The target is a protein from Occultella annotated as a polyketide cyclase / dehydrase and lipid transport protein, and the sequence used may be a single domain of it.

Target sequence: MTTAIDTRVLIRTARDRVWDVLTDFSRAHEWMAEATDMRQDDATLAVGSVLRFRAQNSDRTSTVEALEPGRMIALASDGPGVHAVYTYTLTDVDGGTEVRLVADVGTSGPMRLLGPVIRGSIAKADGGQLVALARLLTTNDTPA

The site combines a largely hydrophobic helical stretch, from P110 to A125, with loop residues P80 and G81 and a polar segment where Q56 and N57 lead into a strand at S58. The binder is a 112-residue nanobody, numbered sequentially along its chain rather than by an antibody scheme.

Starting binder: EVQLVESGGGLVQAGGSLRLSCVASGISLKGHINAWYRQPPGNERDWVATIYKTLTMYADSVKGRFTVSRDNAKNTLYLQMNSLEPEDTATYYCWDQKNFIWGQGTLVTVSS

This is the structural model for those sequences.
Amino acid sequence: MTTAIDTRVLIRTARDRVWDVLTDFSRAHEWMAEATDMRQDDATLAVGSVLRFRAQNSDRTSTVEALEPGRMIALASDGPGVHAVYTYTLTDVDGGTEVRLVADVGTSGPMRLLGPVIRGSIAKADGGQLVALARLLTTNDTPA
Amino acid sequence: EVQLVESGGGLVQAGGSLRLSCVASGISLKGHINAWYRQPPGNERDWVATIYKTLTMYADSVKGRFTVSRDNAKNTLYLQMNSLEPEDTATYYCWDQKNFIWGQGTLVTVSS
Repeated sequence: MTTAIDTRVLIRTARDRVWDVLTDFSRAHEWMAEATDMRQDDATLAVGSVLRFRAQNSDRTSTVEALEPGRMIALASDGPGVHAVYTYTLTDVDGGTEVRLVADVGTSGPMRLLGPVIRGSIAKADGGQLVALARLLTTNDTPA
Repeated sequence: EVQLVESGGGLVQAGGSLRLSCVASGISLKGHINAWYRQPPGNERDWVATIYKTLTMYADSVKGRFTVSRDNAKNTLYLQMNSLEPEDTATYYCWDQKNFIWGQGTLVTVSS
């Protein structure tokens, strides 16, 4: 596994509020540019929960690999010769919440030779997620 | 609308040839990692060939018999399949890594 994304943002909102928006997957399309129609299979979010979504006319899934409610969630996804884990971490800081996104990518089989290209593609597609999340929480959905 | 549409599959006798096409719409394939996969009946989807710019790679089972190419002007990925064997029988899918999208598949049946 090699890191493709390691970004942070300060959001001037309480950590519990940031967490509620981050884990409201019905709203993921507002800040995850590549995903639509995201929903979780289980009523309660837990390790092993499956998130279903559409990306570019394909049905996709992610699985919750790790969870510390209010603090951290790790989402694992698979593709042909590609495994990715997106870890979102929330930390209380003076003035709000720091959100960190780390995306780690593993490649296998024929994709091993193209690892840097695949990591670059992921960084380009998803590297702006936290800026979009911050904008969502400060413009349309954030109470005063 | 973004689509990949495969065509060119069919029934062919062993030793024969087919050329598969995959036409992309709504996206450009230029500069992408594109690949062909195949799913034999009752089996998992297996990698066949990959193209990235001028780099091509092939599964050992098809080397020397199959050629992957791309025509950027026609936004089309090709798979030329020569010296076909019954073991090549499968549904063939094209794939675009950047958009994480599959085609619907085209069936190739190779008879003895």

All structures here are models, so every effect on binding is a prediction, not a measurement. Mutations are always in the binder.

## Variant 1: T50N + Y52L

In CDR2 of the starting design, T50 grazes target L114, while Y52 rests against L114 and V117. The variant ranks worse and yields no reliable model of the complex. Leucine may cover the helix less well than an aromatic ring, though asparagine could also be responsible.

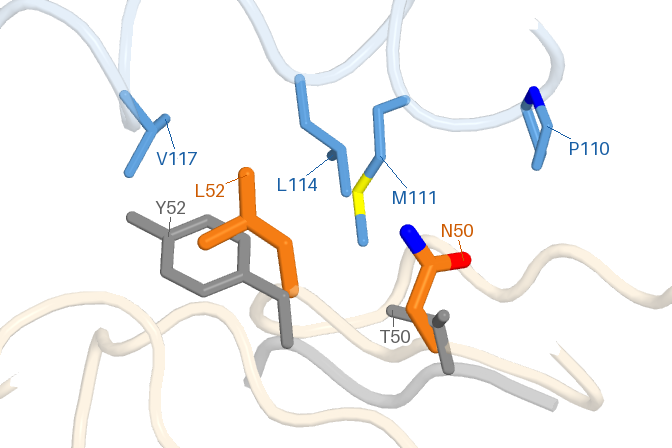
Y52L and T50N near target P110, M111, L114 and V117, with old side chains gray, new ones orange and target residues blue. Here and below, any dashes link polar atoms that lie close in one sampled model; the discussion ignores those that don't recur across predictions.

## Variant 2: L55F + F100P

L55 in CDR2 lightly touches target L114. F100 in CDR3 lies against target R60 and makes a backbone hydrogen bond to S58. The calculation disfavors the pair and cannot place it with confidence. Proline removes the ring and constrains the backbone, a plausible cost that cannot be separated here from the added bulk at 55.

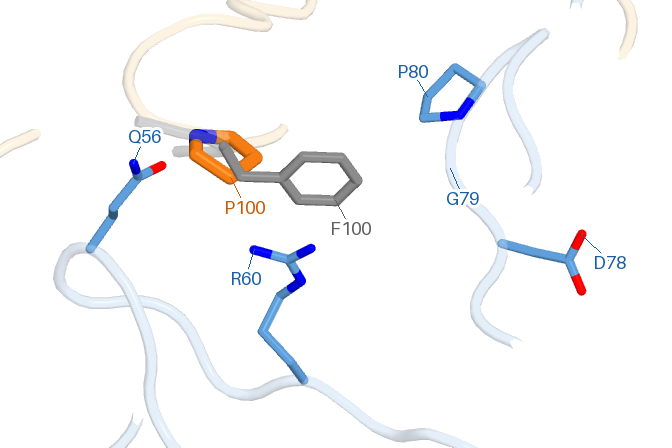
F100P beside target Q56, R60 and P80.

## Variant 3: Y52F + L55P + F100M

These mutations alter Y52 and L55, both facing target L114, and F100, which meets S58 and R60. Predicted binding is weaker than for the starting design, and the pose is uncertain. All three replacements are nonpolar, so hydrophobic character alone appears insufficient.

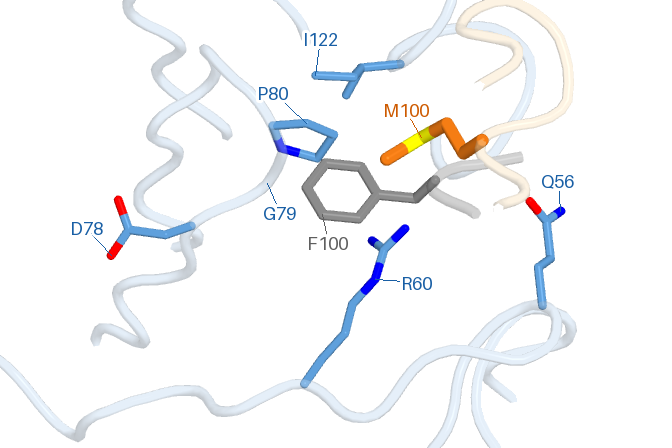
F100M among target Q56, R60, P80 and I122.

## Variant 4: T50E

T50, with its marginal contact to target L114, changes alone. This variant is expected to be a weaker binder. No dependable pose emerges, but glutamate would bring a charge close to a hydrophobic surface, where shedding its water is probably costly.

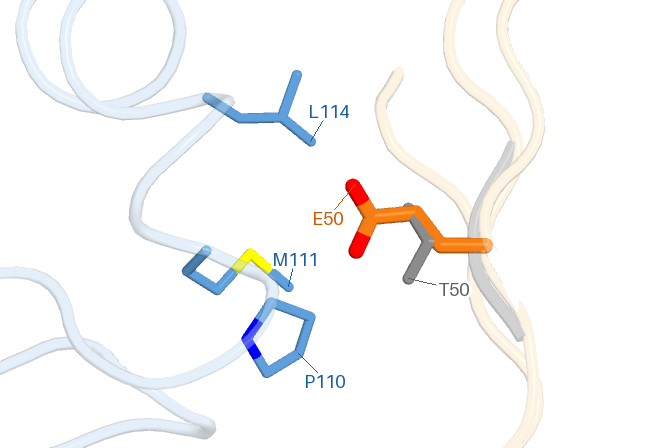
T50E, overlaid on the earlier pose, near target P110, M111 and L114.

## Variant 5: F100P + I101F

F100 hydrogen bonds to target S58 through its backbone, and its CDR3 neighbor I101 just reaches the same residue. The variant ranks worse, with its placement unresolved. Moving the aromatic ring one position along apparently does not make up for proline at 100.

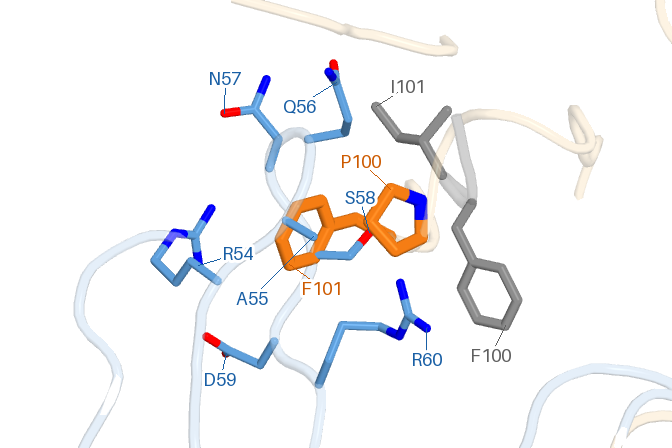
F100P and I101F, overlaid on the earlier pose, along target R54 to R60.

## Variant 6: I101T

Only I101, at the edge of target S58, is replaced. The variant is predicted to bind more tightly and becomes the best design so far. T101 makes no consistent contact itself, but binder K98 gains a backbone hydrogen bond to target Q56, and F100 now leans on Q56 too. A smaller, polar residue may help CDR3 settle against this polar segment.

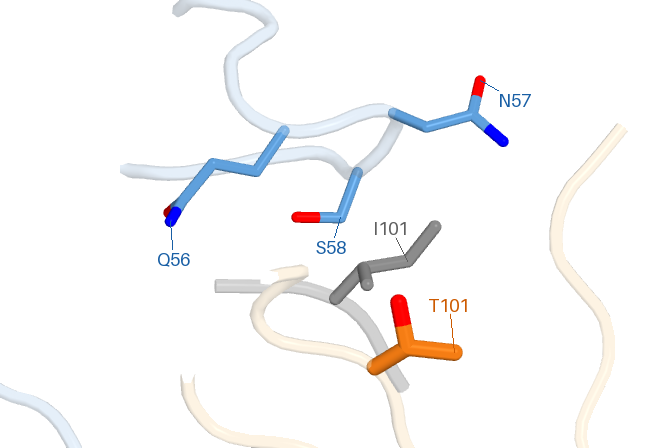
I101T beside target Q56, N57 and S58.

## Variant 7: Y52F + K98S + F100P

In the I101T design, Y52 covers target L114 and V117, K98 has its backbone bond to Q56, and F100 contacts Q56, R60 and P80. The calculation strongly disfavors the combination and finds no trustworthy pose. Both the helix-facing side and CDR3 change, so the loss cannot be assigned to one mutation.

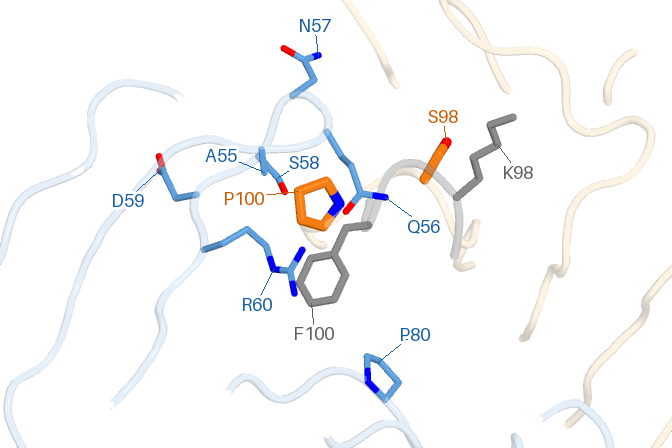
F100P and K98S, overlaid on the earlier pose, near target Q56, S58, R60 and P80.

## Variant 8: I33L + F100M

I33 in CDR1 nestles against target M111, L114 and I118, while F100 meets Q56, R60 and P80. This variant ranks far worse than the best design so far and has no well-defined pose. Both mutations keep the side chain hydrophobic, which points to shape as the likely problem.

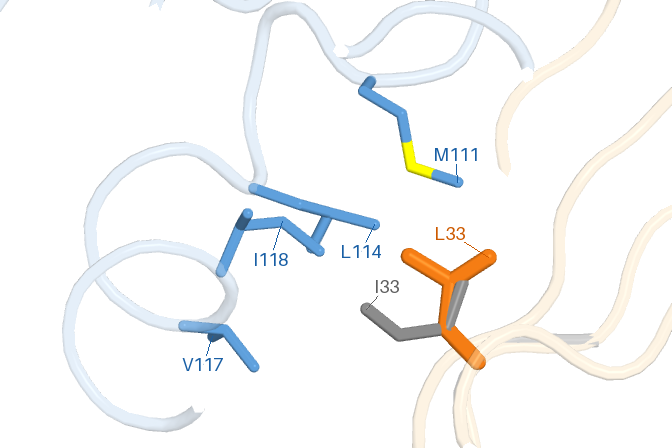
I33L, overlaid on the earlier pose, against target M111, L114, V117 and I118.

## Variant 9: I33L

The I33 contact with target M111, L114 and I118 now changes on its own. Binding is predicted to be much weaker, again without a reliable model. I33L is therefore enough to cause a large loss in this background. Leucine branches one carbon farther from the backbone and may fit poorly in the current pose.

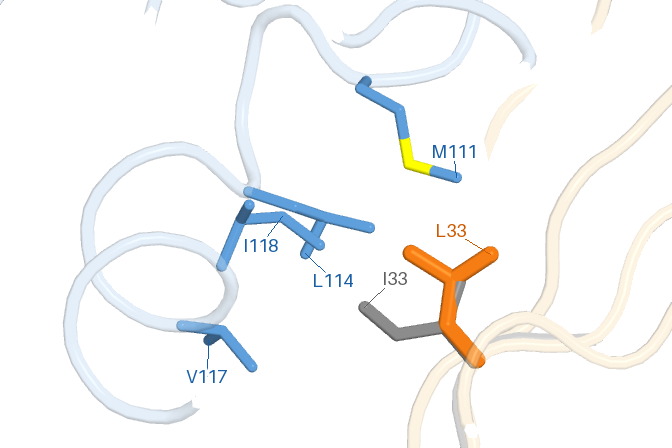
I33L alone, overlaid on the earlier pose, facing target M111, L114, V117 and I118.

## Variant 10: T56L + K98M

Binder T56 in CDR2 has no persistent contact, and K98 makes its backbone bond to target Q56. The calculation favors the pair, which joins I101T in the best design so far.

L56 remains off the interface, and M98 brushes target V117 and S121. Binder V2 gains a backbone hydrogen bond to target N57, I33 reaches V117 and binder M57 meets P110, while F100 leaves Q56. Methionine may suit the helix edge better than charged lysine, but neither mutation is tested alone.

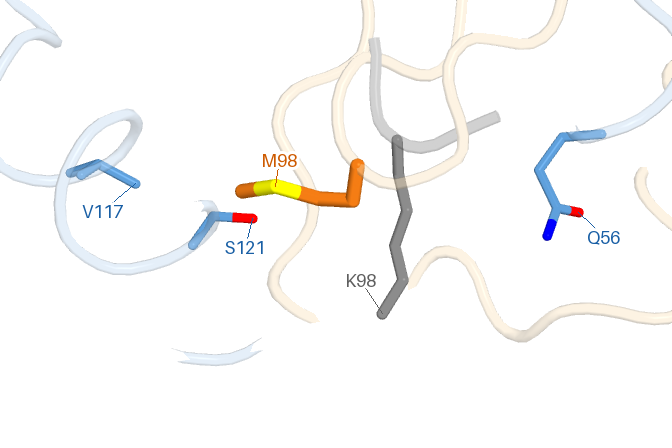
K98M with target Q56, V117 and S121.

## Variant 11: F100P

F100 now lies against target R60 and G79, with a backbone hydrogen bond to S58. The single mutation is expected to give a much weaker binder, and the complex cannot be modeled confidently. Proline lacks both the large side chain and a backbone NH, and it may distort CDR3. That would fit the losses in the earlier variants containing it.

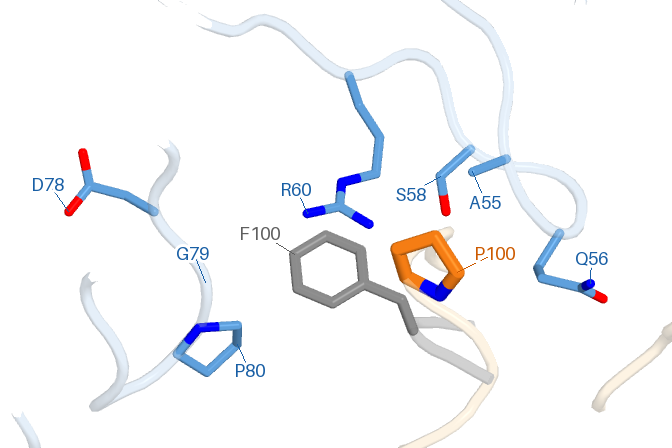
F100P, overlaid on the earlier pose, near target S58, R60, G79 and P80.

## Variant 12: I33L + F100L

I33 spans target M111, L114, V117 and I118, and F100 contacts S58, R60 and G79. The variant ranks about level with the best design so far, which is retained.

The pose shifts, leaving L33 on target L114 and V117 and L100 on Q56. Binder W47 gains M111, W95 trades P80 for Q56, and Q97 makes a backbone hydrogen bond to S121. Binder Y52 loses L114, and V2 loses its bond to N57. The gains and losses may cancel, and leucine at 33 seems tolerable when the binder sits differently.

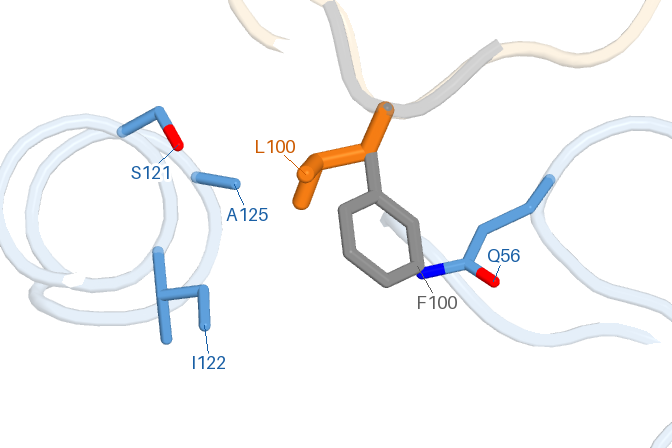
F100L near target Q56, S121, I122 and A125, with the old binder overlaid on the new pose.

## Variant 13: I33L + N34L + T101H

I33 again starts on target M111, L114, V117 and I118. Its CDR1 neighbor N34 has no regular contact, and T101 skims target Q56, N57 and S58. The variant is predicted to bind far more tightly, and all three mutations enter the best design so far.

The binder repositions, with L33 on target L114 and V117 and H101 against N57. Binder W47 gains M111, W95 gains Q56, and Q97 hydrogen bonds to S121. F100 now sits among target Q56, S121, I122 and A125. The V2 bond to N57 is lost, as are the contacts of binder M57 with L114 and Q97 with M111.

L34 stays off the target, so any effect it has is probably through loop shape. The new pose may give both leucine at 33 and the F100 ring a better fit, but the gain belongs to the three mutations together.

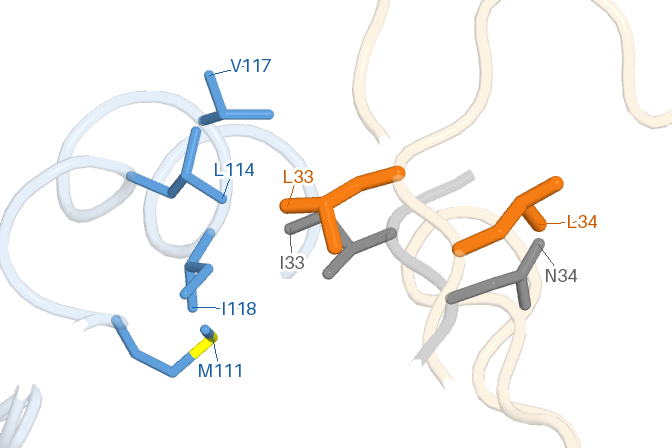
I33L and N34L near target M111, L114, V117 and I118.

## Variant 14: Y52V + L55F + F100Y

Y52 and L55 both rest on target L114, with Y52 also on V117, and F100 lies among Q56, S121, I122 and A125. The result ranks far worse, with no convincing pose. Valine shortens the reach to the helix, phenylalanine adds bulk and tyrosine adds a hydroxyl to a partly nonpolar site. Any of these could contribute.

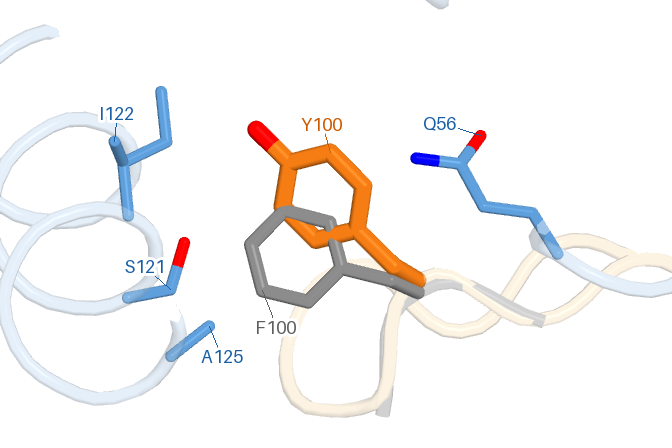
F100Y, overlaid on the earlier pose, among target Q56, S121, I122 and A125.

## Variant 15: Y52W + L55K + M57Y

These CDR2 residues line the helix: Y52 on target L114 and V117, L55 on L114, and M57 on P110. The calculation heavily disfavors the variant. W52 keeps the tyrosine's partners, but K55 leaves the target, binder Y57 meets L114 in place of P110, and W47 loses M111. Larger rings and a charge seem to disturb the hydrophobic fit at the start of the helix.

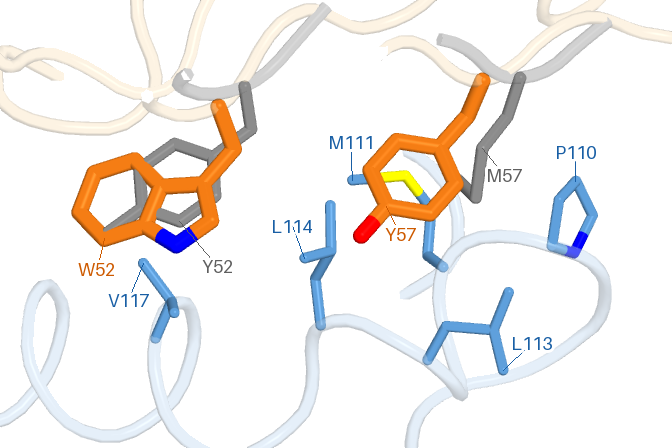
M57Y and Y52W along target P110, M111, L113, L114 and V117.

## Variant 16: L33I + F100N

L33, on target L114 and V117, reverts to isoleucine, and F100 is replaced at its site by Q56, S121, I122 and A125. A much weaker binder is expected.

The pose shifts. I33 recovers target M111 and I118, binder T50 hydrogen bonds to the P110 backbone, L55 gains L113 and W95 gains M111. However, N100 only grazes target Q56, S58 and R60, and the W47–M111, W95–Q56 and Q97–S121 binder–target contacts disappear. The extra contacts near the start of the helix apparently cannot replace those of the previous pose.

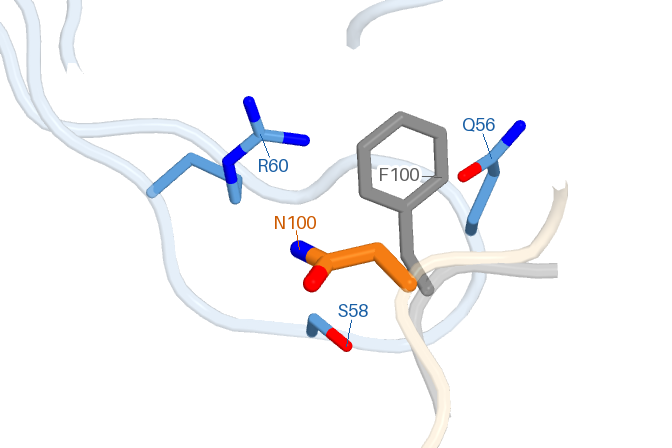
F100N near target Q56, S58 and R60, with the old binder overlaid on the new pose.

## Variant 17: L33V + F100I

L33 again begins on target L114 and V117, and F100 beside Q56, S121, I122 and A125. Predicted binding is far weaker, and the placement is uncertain. Both replacements are smaller and branch next to the backbone, so they may fall short of the surfaces the old residues cover.

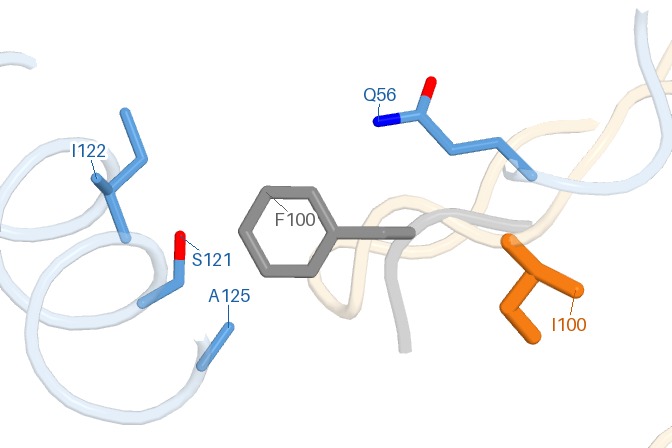
F100I, overlaid on the earlier pose, with target Q56, S121, I122 and A125.

## Variant 18: Y52K + Q97R + F100I

Y52 covers target L114 and V117, Q97 in CDR3 touches I118 and hydrogen bonds to S121, and F100 reaches I122 and its neighbors. This variant ranks far worse and gives no credible pose. Placing two positive charges by a mostly hydrophobic helix while removing two aromatic rings is a likely cause, though the effects are not separated.

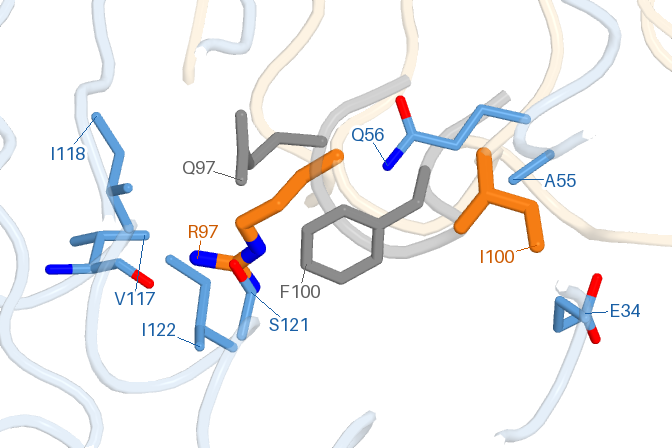
F100I and Q97R, overlaid on the earlier pose, near target Q56, V117, I118, S121 and I122.

## The resulting design

Variant 13 is the best overall. It carries I33L + N34L + T56L + K98M + I101H relative to the start, ranks far better than the starting design and has a confidently predicted interface.

Final binder: EVQLVESGGGLVQAGGSLRLSCVASGISLKGHLLAWYRQPPGNERDWVATIYKTLLMYADSVKGRFTVSRDNAKNTLYLQMNSLEPEDTATYYCWDQMNFHWGQGTLVTVSS

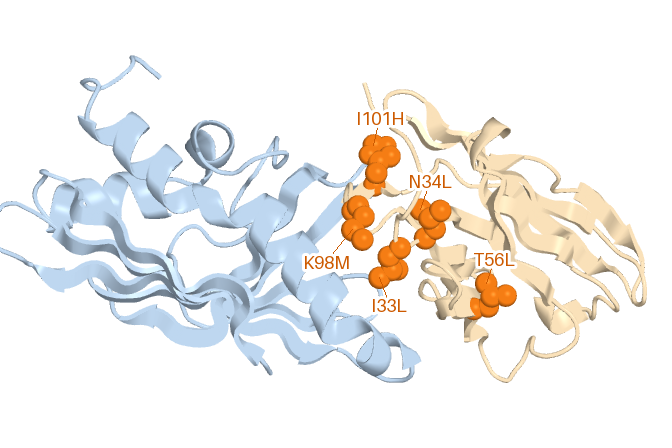
The final complex, with the target pale blue, the binder pale orange and side chains that differ from the start as orange spheres.

## What this target wants

The predictions favor hydrophobic and aromatic cover along the helix. Binder L33 and Y52 meet target L114 and V117, L55 adds to L114, and binder W47 and M57 meet P110, with W47 also on M111. Leucine at 33 depends on context: it is disfavored alone in an earlier design but belongs to the favored set with L34 and H101. Every variant changing Y52 ranks worse, although each also carries other mutations.

Farther along, the models favor neutral, polar Q97 beside target I118 and S121, and the F100 ring among Q56, S121, I122 and A125. Binder Y37, W95 and W102 surround target P80 with aromatic rings. W95 and W102 also touch target Q56, and the W102 backbone hydrogen bonds to Q56 and N57. At binder position 101, a polar residue is favored: threonine on its own, and histidine in combination.

The clearest things to avoid are proline at 100 and glutamate at 50, each disfavored as a single mutation. Evidence from combinations also argues against positive charges at 52, 55 and 97, and against replacing F100 once it sits beside target I122.